The target is a bacterial protein with a MarR-type helix-turn-helix domain, a fold best known from transcription regulators that bind DNA.

Target sequence: MTAAADRDDEAVSRFIERFALVLSEAGFARMPARVFVALLATDSGQLTATEVAELLAVSPAAVSGAVRYLTQVGLIVREREPGSRRDHYRVRDDSWYESAMRREQMLVNWVDTLAMGADALGRDTPAGARLEESLAFMEFMTTEVPGLLDRWRTHRDQLRAQRA

The binder is a 68-residue minibinder built mainly from three helices.

Starting binder sequence: REEREEKFEKLRKLEERYYEIEEEGGDEDDLDDIIKAMEEVMEYLTEEEEELYRELSEKYHEEYRRRR

Structure prediction before any mutation:
């Protein structure tokens, strides 16, 4: 049986490696990035751990570490279908491009640390003033990000309604 | 130190079992179970230890493929 769409497997493989590199340059570890992009490129939206190992031609340890990390940071979810003994991994739709914006917890840690530094250096010194401005930027961002995500979700819902 | 070697040995034995099952044409459910067991052991490794084991594991993987 011939598939209705003749997909170029080599082009898909090149995309996976290319986008994994892009994510790695943004600070993402390479193996988790490869697994994450492989999931994005799968029509069903999900793969078992063994399927990932086969698709990427990597060791079971590489897959084990990558899926654990991706699950821990909330970029994928582990699911078990009714009647199946195997776990499937799926990209969480609302988190894969929103993950940077949900860094609010990390930004709070930055704000706390910058405030400590500004106090320790003295706000009237050049270094203390620099940290205080950095703090003000981070505080502004923590205030604005929730509203930005709300505006995106409204836009996303409009796009989805247009497609229906 | 000694606890790291114990964890690495546990992971190595799981990986050897994975390849044994795969070679015999075994059930993918069993393969997935092994990968999940490896996740549980890896949870207790530091980032540095996990990276070190991953390098060793890739060498085992290449060696396994060349023999078969």
């Amino acid at each position: 049986m011939t598939a209705a769409a003749d997909r170029d497997d080599e082009a898909v493989s090149r995309f996976i490696e290319r986008f994994a590199l892009v994510l790695s340059e943004a600070g993402f570890a390479r193996m988790p990035a490869r697994v994450f992009v492989a999931l994005l490129a799968t029509d069903s939206g999900q793969l078992t751990a063994t399927e990932v190992a086969e698709l990427l031609a990597v060791s079971p340890a590489a897959v084990s570490g990558a899926v654990r990390y991706l699950t821990q940071v909330g970029l994928i979810v582990r699911e078990r279908e009714p009647g199946s003994r195997r776990d499937h991994y799926r990209v969480r739709d609302d988190s894969w491009y929103e993950s940077a914006m949900r860094r609010e917890q990390m930004l709070v840690n930055w704000v706390d640390t910058l405030a400590m530094g500004a106090d320790a250096l003295g706000r009237d010194t050049p270094a203390g003033a620099r940290l205080e401005e950095s703090l003000a930027f981070m505080e502004f961002m923590t205030t604005e990000v929730p509203g930005l995500l709300d505006r995106w979700r409204t836009h996303r819902d409009q796009l989805r309604a247009q497609r229906a | 130190r000694e606890e790291r070697e114990e964890k690495f040995e546990k992971l190595r034995k799981l990986e050897e079992r994975y390849y044994e099952i795969e070679e015999e044409g075994g059930d993918e459910d069993d393969l997935d179970d092994i990968i999940k067991a490896m996740e549980e052991v890896m949870e207790y490794l530091t980032e540095e230890e996990e990276e070190l084991y991953r390098e060793l594991s890739e060498k085992y993987h290449e060696e396994y493929r060349r023999r078969r």

The site on the target combines two kinds of surface. One is small and largely apolar, formed by Ala49, Thr50 and Ala53 on one helix and by Pro60 to Arg68 on another, with the Ala57–Ser59 loop beside it. The other is polar and rich in positive charge, with Arg78, Arg85 and Arg86 near Asp87 and Tyr89. In the starting model, binder helix 1 rests Glu15, Tyr18 and Tyr19 against target Pro60. Helix 2 carries most of the interface, including Asp32, Ile35, Glu39 and Met42, while helix 3 adds Tyr53, Ser57, Glu58 and His61.

Structures and outcomes alike are computed, not measured: the effect of each mutation is inferred from how favorably a structure-prediction model rates the interface. Whether any of these designs really binds is unknown. Each design is compared with the template, the best design so far, which is replaced only when a new design is predicted to bind better.

## Design 1: positions 42 and 43

The Met42→Phe + Glu43→Asp variant of this binder is predicted to bind the target more tightly than the template, and becomes the new template. Met42, on helix 2, touches target Ala61 and Ser64; Phe42 keeps both and extends to Gly65 and Arg68. Glu43 makes little contact with Arg68, whereas Asp43 forms a salt bridge with it. The larger aromatic surface and the new charge pairing may both help, but the pair is not separated.

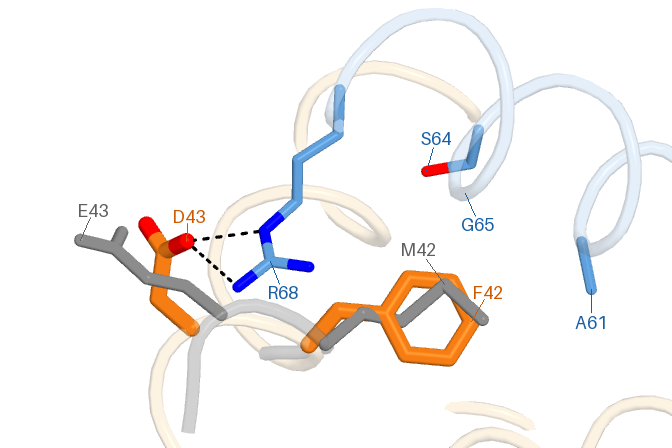
Met42→Phe and Glu43→Asp beside target Ala61, Ser64, Gly65 and Arg68, with the old side chains in gray, the new ones in orange and the target in blue. Throughout, dashed lines are the polar contacts of just the one model drawn; a bond that most other predictions lack is treated as absent in the text.

## Design 2: positions 19, 33 and 53

With Tyr19→Ile + Asp33→Glu + Tyr53→Phe, predicted target binding is preserved, and the template stays. Ile19 loses the contact with target Pro60, while Glu33 gains a salt bridge with Arg85. Phe53 still covers Ala61 and adds Ala62. The whole pose shifts, however: Asp32 loses its hydrogen bond to the backbone of Thr50, and Ile35 loses its contacts with Ser64. Gains and losses plausibly offset each other.

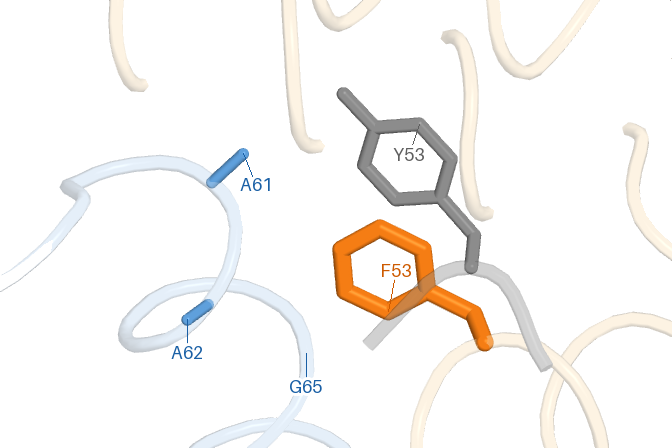
Tyr53→Phe near target Ala61, Ala62 and Gly65, with the old binder laid onto the new pose.

## Design 3: positions 28 and 31

After Glu28→Leu + Leu31→Asp, the binder is expected to hold on to the target more loosely than the template does, so the template stays. Glu28, at the start of helix 2, touches target Thr50 and forms a salt bridge with Arg86; Leu28 touches both residues but cannot pair with the charge. Asp31 still reaches Thr50, as Leu31 does. The lost salt bridge is a likely contributor, though the two mutations are not separated.

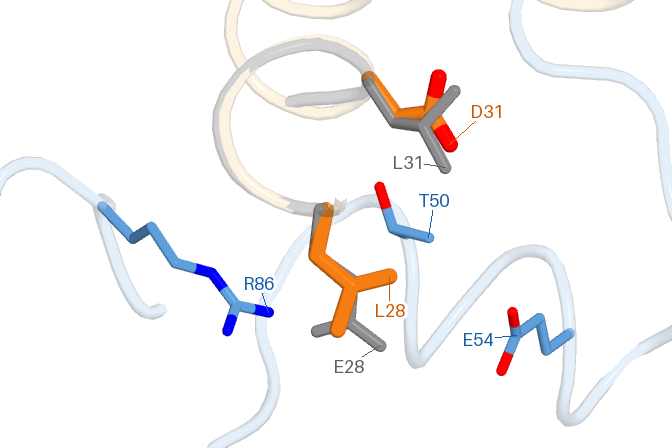
Glu28→Leu and Leu31→Asp near target Thr50, Glu54 and Arg86.

## Design 4: positions 18 and 65

The Tyr18→Lys + Arg65→Ala variant of this binder is predicted to bind the target far less tightly than the template, which is kept. Tyr18, on helix 1, lies against target Pro60, while Arg65, on helix 3, has no steady target contact. The model finds no reliable placement for the variant, so its new contacts cannot be read. Replacing an aromatic ring with a charged chain beside proline is a plausible cause, but it is not tested alone.

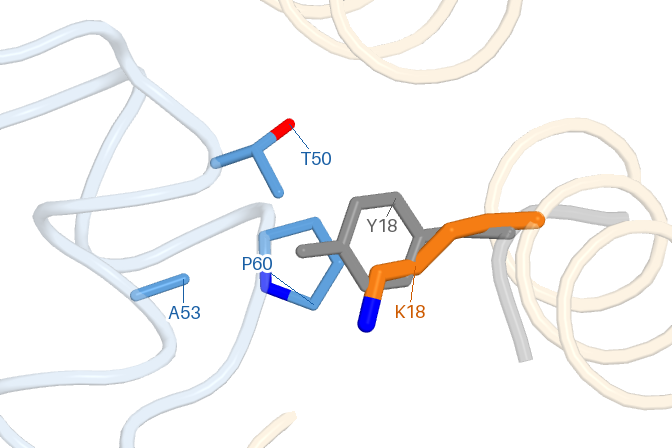
Tyr18→Lys near target Thr50, Ala53 and Pro60.

## Design 5: positions 32, 35 and 43

With Asp32→Pro + Ile35→Leu + Asp43→Ala, predicted target binding is greatly diminished, and the template stays. Asp32 makes hydrogen bonds to target Thr50, including its backbone; Pro32 retains only contact with Arg86. Leu35 keeps Ala49, Pro60 and its backbone hydrogen bond to Ser64, but no longer packs against Ser64. Ala43 loses the salt bridge with Arg68. The loss of several polar contacts at once fits the large drop, without showing which mutation matters most.

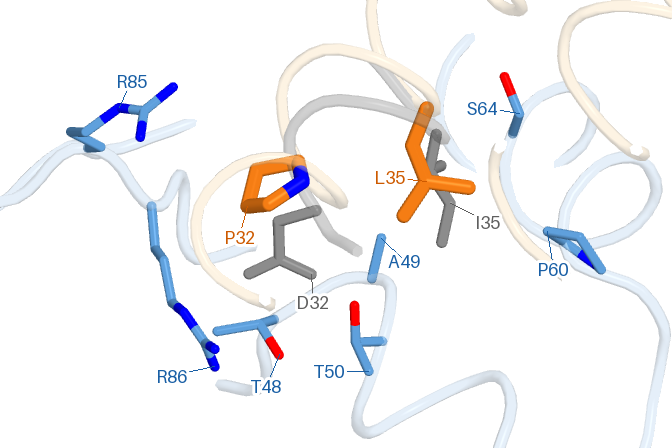
Asp32→Pro and Ile35→Leu near target Thr48, Ala49, Thr50, Pro60, Ser64, Arg85 and Arg86.

## Design 6: position 43

After Asp43→Tyr, the binder is expected to hold on to the target more loosely than the template does, and the template stays. Asp43 forms a salt bridge with target Arg68; Tyr43 makes only marginal contact with it. Binder Glu39 and Phe42 also lose their contacts with Arg68. As this is a single mutation, the drop belongs to it, and the missing negative charge is the likeliest reason.

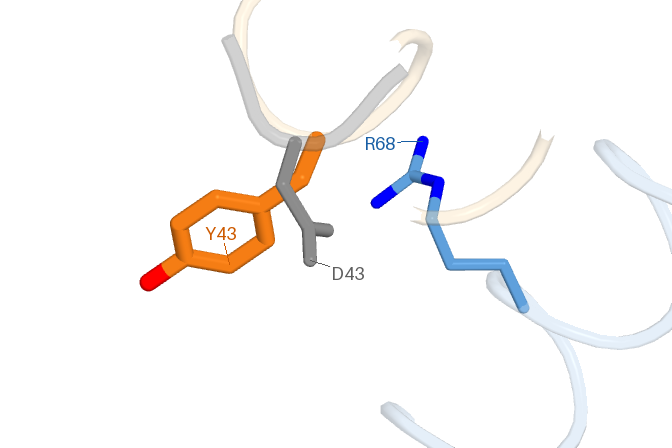
Asp43→Tyr beside target Arg68.

## Design 7: position 29

The Asp29→Ala variant of this binder is predicted to bind the target more tightly than the template, and replaces it. Asp29, on helix 2, pairs with target Arg86. Ala29 gives up that salt bridge but lies against both Arg85 and Arg86, while binder Asp27 gains a salt bridge with Arg85. That new pairing may compensate for the lost one, though the contacts do not fully explain a net gain.

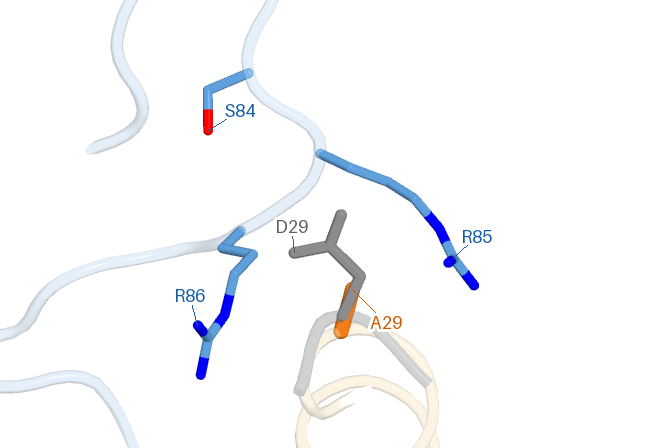
Asp29→Ala near target Ser84, Arg85 and Arg86.

## Design 8: positions 29 and 53

With Ala29→Ile + Tyr53→Thr, predicted target binding is greatly diminished, and the template stays. Ile29 touches target Arg85 and Arg86 just as Ala29 does, but Thr53 loses the contact Tyr53 makes with Ala61. Binder Asp30 and Asp33 also lose salt bridges with Arg85, and Glu15 leaves Pro60. Losing the aromatic ring at 53 may contribute, but the bulkier residue at 29 cannot be ruled out.

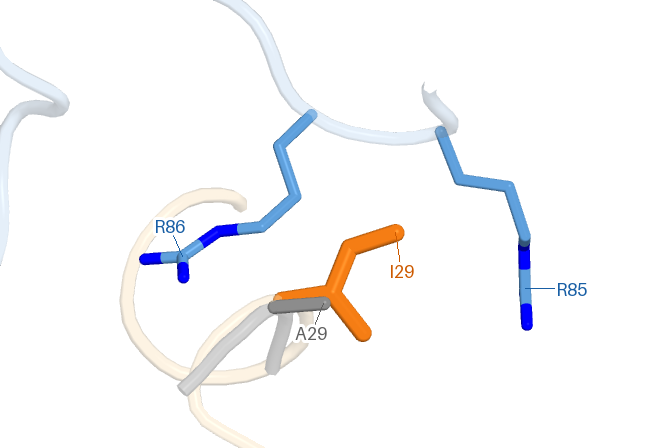
Ala29→Ile near target Arg85 and Arg86.

## Design 9: position 61

After His61→Phe, the binder is expected to hold on to the target about as tightly as the template does, which is kept. His61, on helix 3, touches target Ala57, Val58 and Ser59 and makes a hydrogen bond to the backbone of Ala57. Phe61 keeps the three contacts without that bond. The retained packing probably makes up for the lost polar contact.

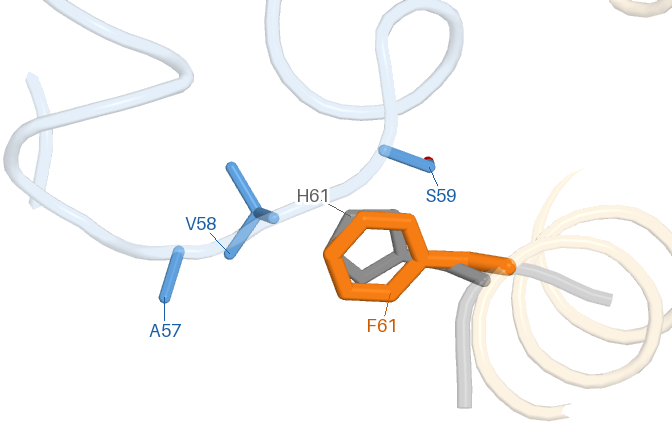
His61→Phe beside target Ala57, Val58 and Ser59.

## Design 10: position 39

The Glu39→Leu variant of this binder is predicted to bind the target far less tightly than the template, which stays. Glu39, in the middle of helix 2, forms a salt bridge with target Arg78, a hydrogen bond to Tyr89 and a backbone hydrogen bond to Ser64. Leu39 has none of these and rests on Val67 and Arg68 instead. An apolar chain cannot replace the charge, which probably accounts for much of the loss.

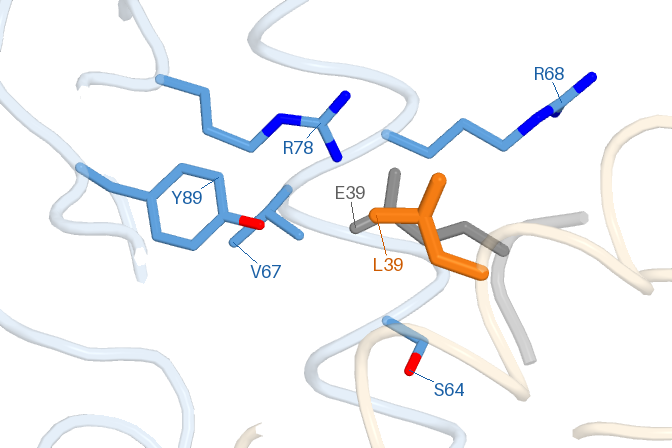
Glu39→Leu near target Ser64, Val67, Arg68, Arg78 and Tyr89.

## Design 11: positions 28, 31 and 50

With Glu28→Pro + Leu31→Asn + Glu50→Thr, predicted target binding is enhanced, and this design becomes the template. Glu28 pairs with target Arg86 but also sits near the like-charged Glu54; Pro28 keeps only contact with Arg86. Asn31 touches Thr50 less than Leu31 does, and Thr50 of the binder lacks the salt bridge Glu50 makes with Arg68. Binder Tyr18 now reaches target Thr50, and Arg54 reaches Ala62. Relief of the repulsion at Glu54 may help, but the contacts alone do not settle the result.

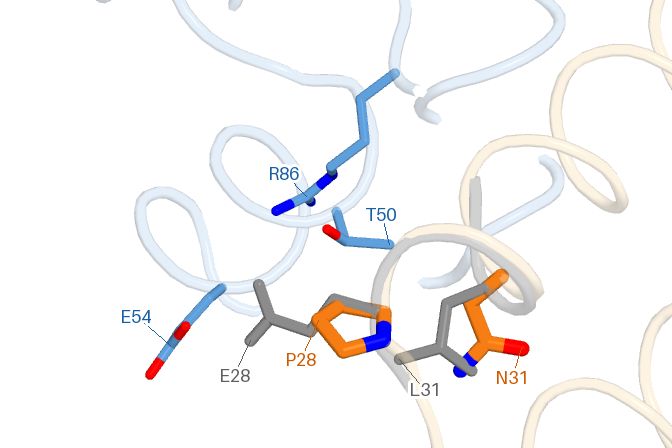
Glu28→Pro and Leu31→Asn near target Thr50, Glu54 and Arg86.

## Design 12: positions 54 and 61

After Arg54→Met + His61→Phe, the binder is expected to hold on to the target about as tightly as the template does, and the template stays. Arg54, on helix 3, touches target Ala62; Met54 adds Met31 and Gly65. Phe61 adds Ala57 to the Val58 and Ser59 contacts of His61. Against this, binder Glu15 loses its hydrogen bond to the backbone of Ala61, which may offset the added apolar contact.

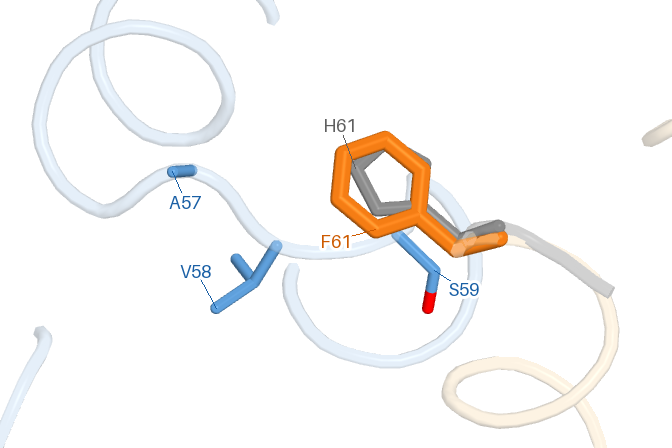
His61→Phe beside target Ala57, Val58 and Ser59 in the design that also carries Arg54→Met.

## Design 13: position 38

The Met38→Ile variant of this binder is predicted to bind the target about as tightly as the template, which is kept. Met38, on helix 2, rests on target Pro60 and Ala61; Ile38 keeps both and adds Ser64. Elsewhere, Glu39 loses Val67 and Arg54 loses Ala62. One apolar side chain replaces another of similar size, consistent with the small effect.

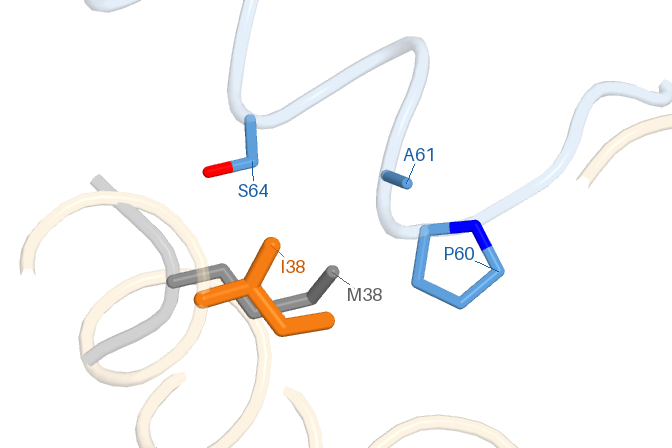
Met38→Ile near target Pro60, Ala61 and Ser64.

## Design 14: positions 15, 18 and 28

With Glu15→Leu + Tyr18→Arg + Pro28→Met, predicted target binding is greatly diminished, and the template stays. Glu15 touches target Pro60 and makes a hydrogen bond to the backbone of Ala61, Tyr18 covers Thr50 and Pro60, and Pro28 touches Arg86. The model gives no dependable placement for the variant. Losing the polar bond at 15 and the aromatic ring at 18 could both contribute.

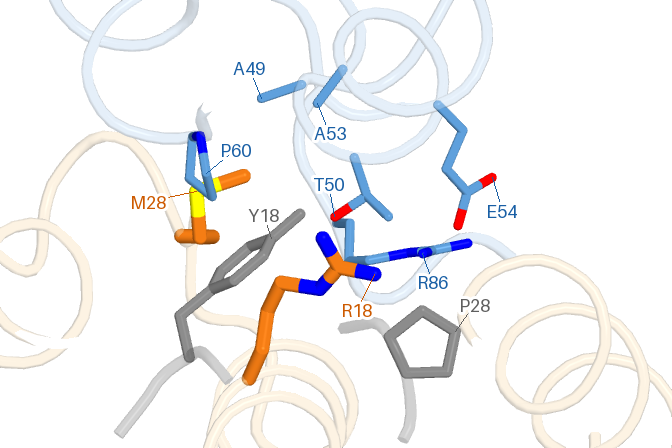
Tyr18→Arg and Pro28→Met near target Ala49, Thr50, Ala53, Glu54, Pro60 and Arg86.

## Design 15: positions 1, 31 and 61

After Arg1→Ser + Asn31→Ala + His61→Phe, the binder is expected to hold on to the target about as tightly as the template does, so the template stays. Position 1 has no steady target contact before or after, and residue 31 only grazes target Thr50 in both versions. Phe61 adds Ala57, while Glu15 loses its hydrogen bond to the backbone of Ala61. Such minor changes in contact fit a similar prediction.

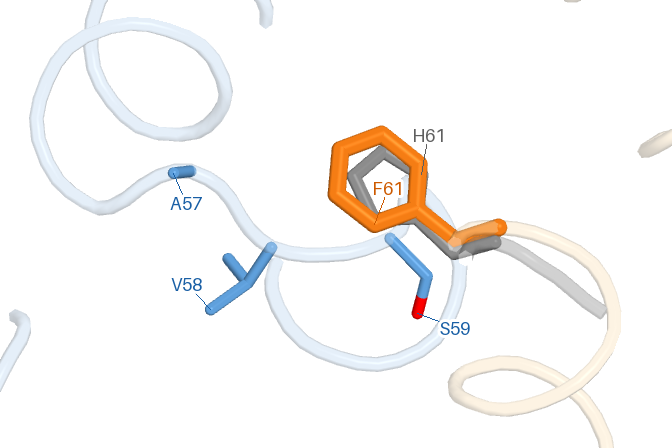
His61→Phe beside target Ala57, Val58 and Ser59 in the design that also carries Arg1→Ser and Asn31→Ala.

## Design 16: positions 15, 32 and 42

The Glu15→Trp + Asp32→Arg + Phe42→Trp variant of this binder is predicted to bind the target far less tightly than the template, which is kept. Asp32 has hydrogen bonds to target Thr50 and a salt bridge with Arg86; Phe42 covers Ala61, Ser64, Gly65 and Arg68. No trustworthy pose emerges for the variant. Arg32 would place positive charge near Arg86, a likely problem, although the three mutations are not separated.

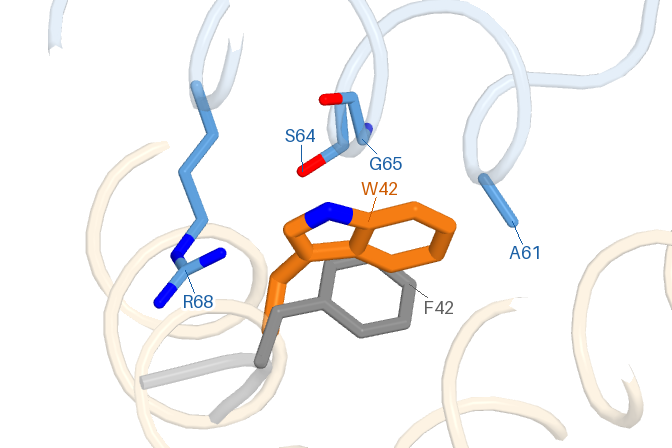
Phe42→Trp near target Ala61, Ser64, Gly65 and Arg68, with the variant laid onto the earlier design's pose.

## The final design

The best design overall is the template set by Design 11. It carries Glu28→Pro, Asp29→Ala, Leu31→Asn, Met42→Phe, Glu43→Asp and Glu50→Thr, and is predicted to bind far better than the starting design.

Final binder sequence: REEREEKFEKLRKLEERYYEIEEEGGDPADNDDIIKAMEEVFDYLTEEETELYRELSEKYHEEYRRRR

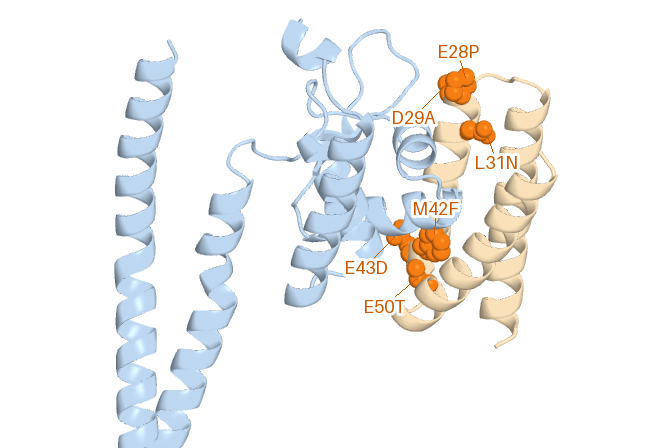
The whole final complex, with the target in pale blue, the binder in pale orange and the side chains that differ from the start shown as orange spheres.

## What this target wants from a binder

The predictions favor a helix that lays apolar side chains on the target's Ala49–Pro60–Ala61–Ser64 surface and directs acids at its arginines. The clearest requirement is Glu39, which meets Arg78 and Tyr89: leucine there is costly on its own. An acid at 43 is also favored, since Asp43 pairs with Arg68 and tyrosine alone weakens the prediction. Asp32 appears valuable for Thr50 and Arg86, but both of its replacements were tested alongside other mutations.

Phenylalanine at 42 and an aromatic residue at 53 suit the small apolar patch, again with the doubt that combined mutations leave. Tyr18 seems best left aromatic, as both designs with a positive charge there fare far worse. Positions 38 and 61 are more forgiving: isoleucine and phenylalanine, respectively, are tolerated.

More acid is not always better. Alanine alone improves on Asp29 despite the arginines nearby, and the best design also lacks Glu28 and Glu50. The predictions favor keeping acids where they have a clear partner, and avoiding positive charge near Arg86 or apolar replacements for paired acids.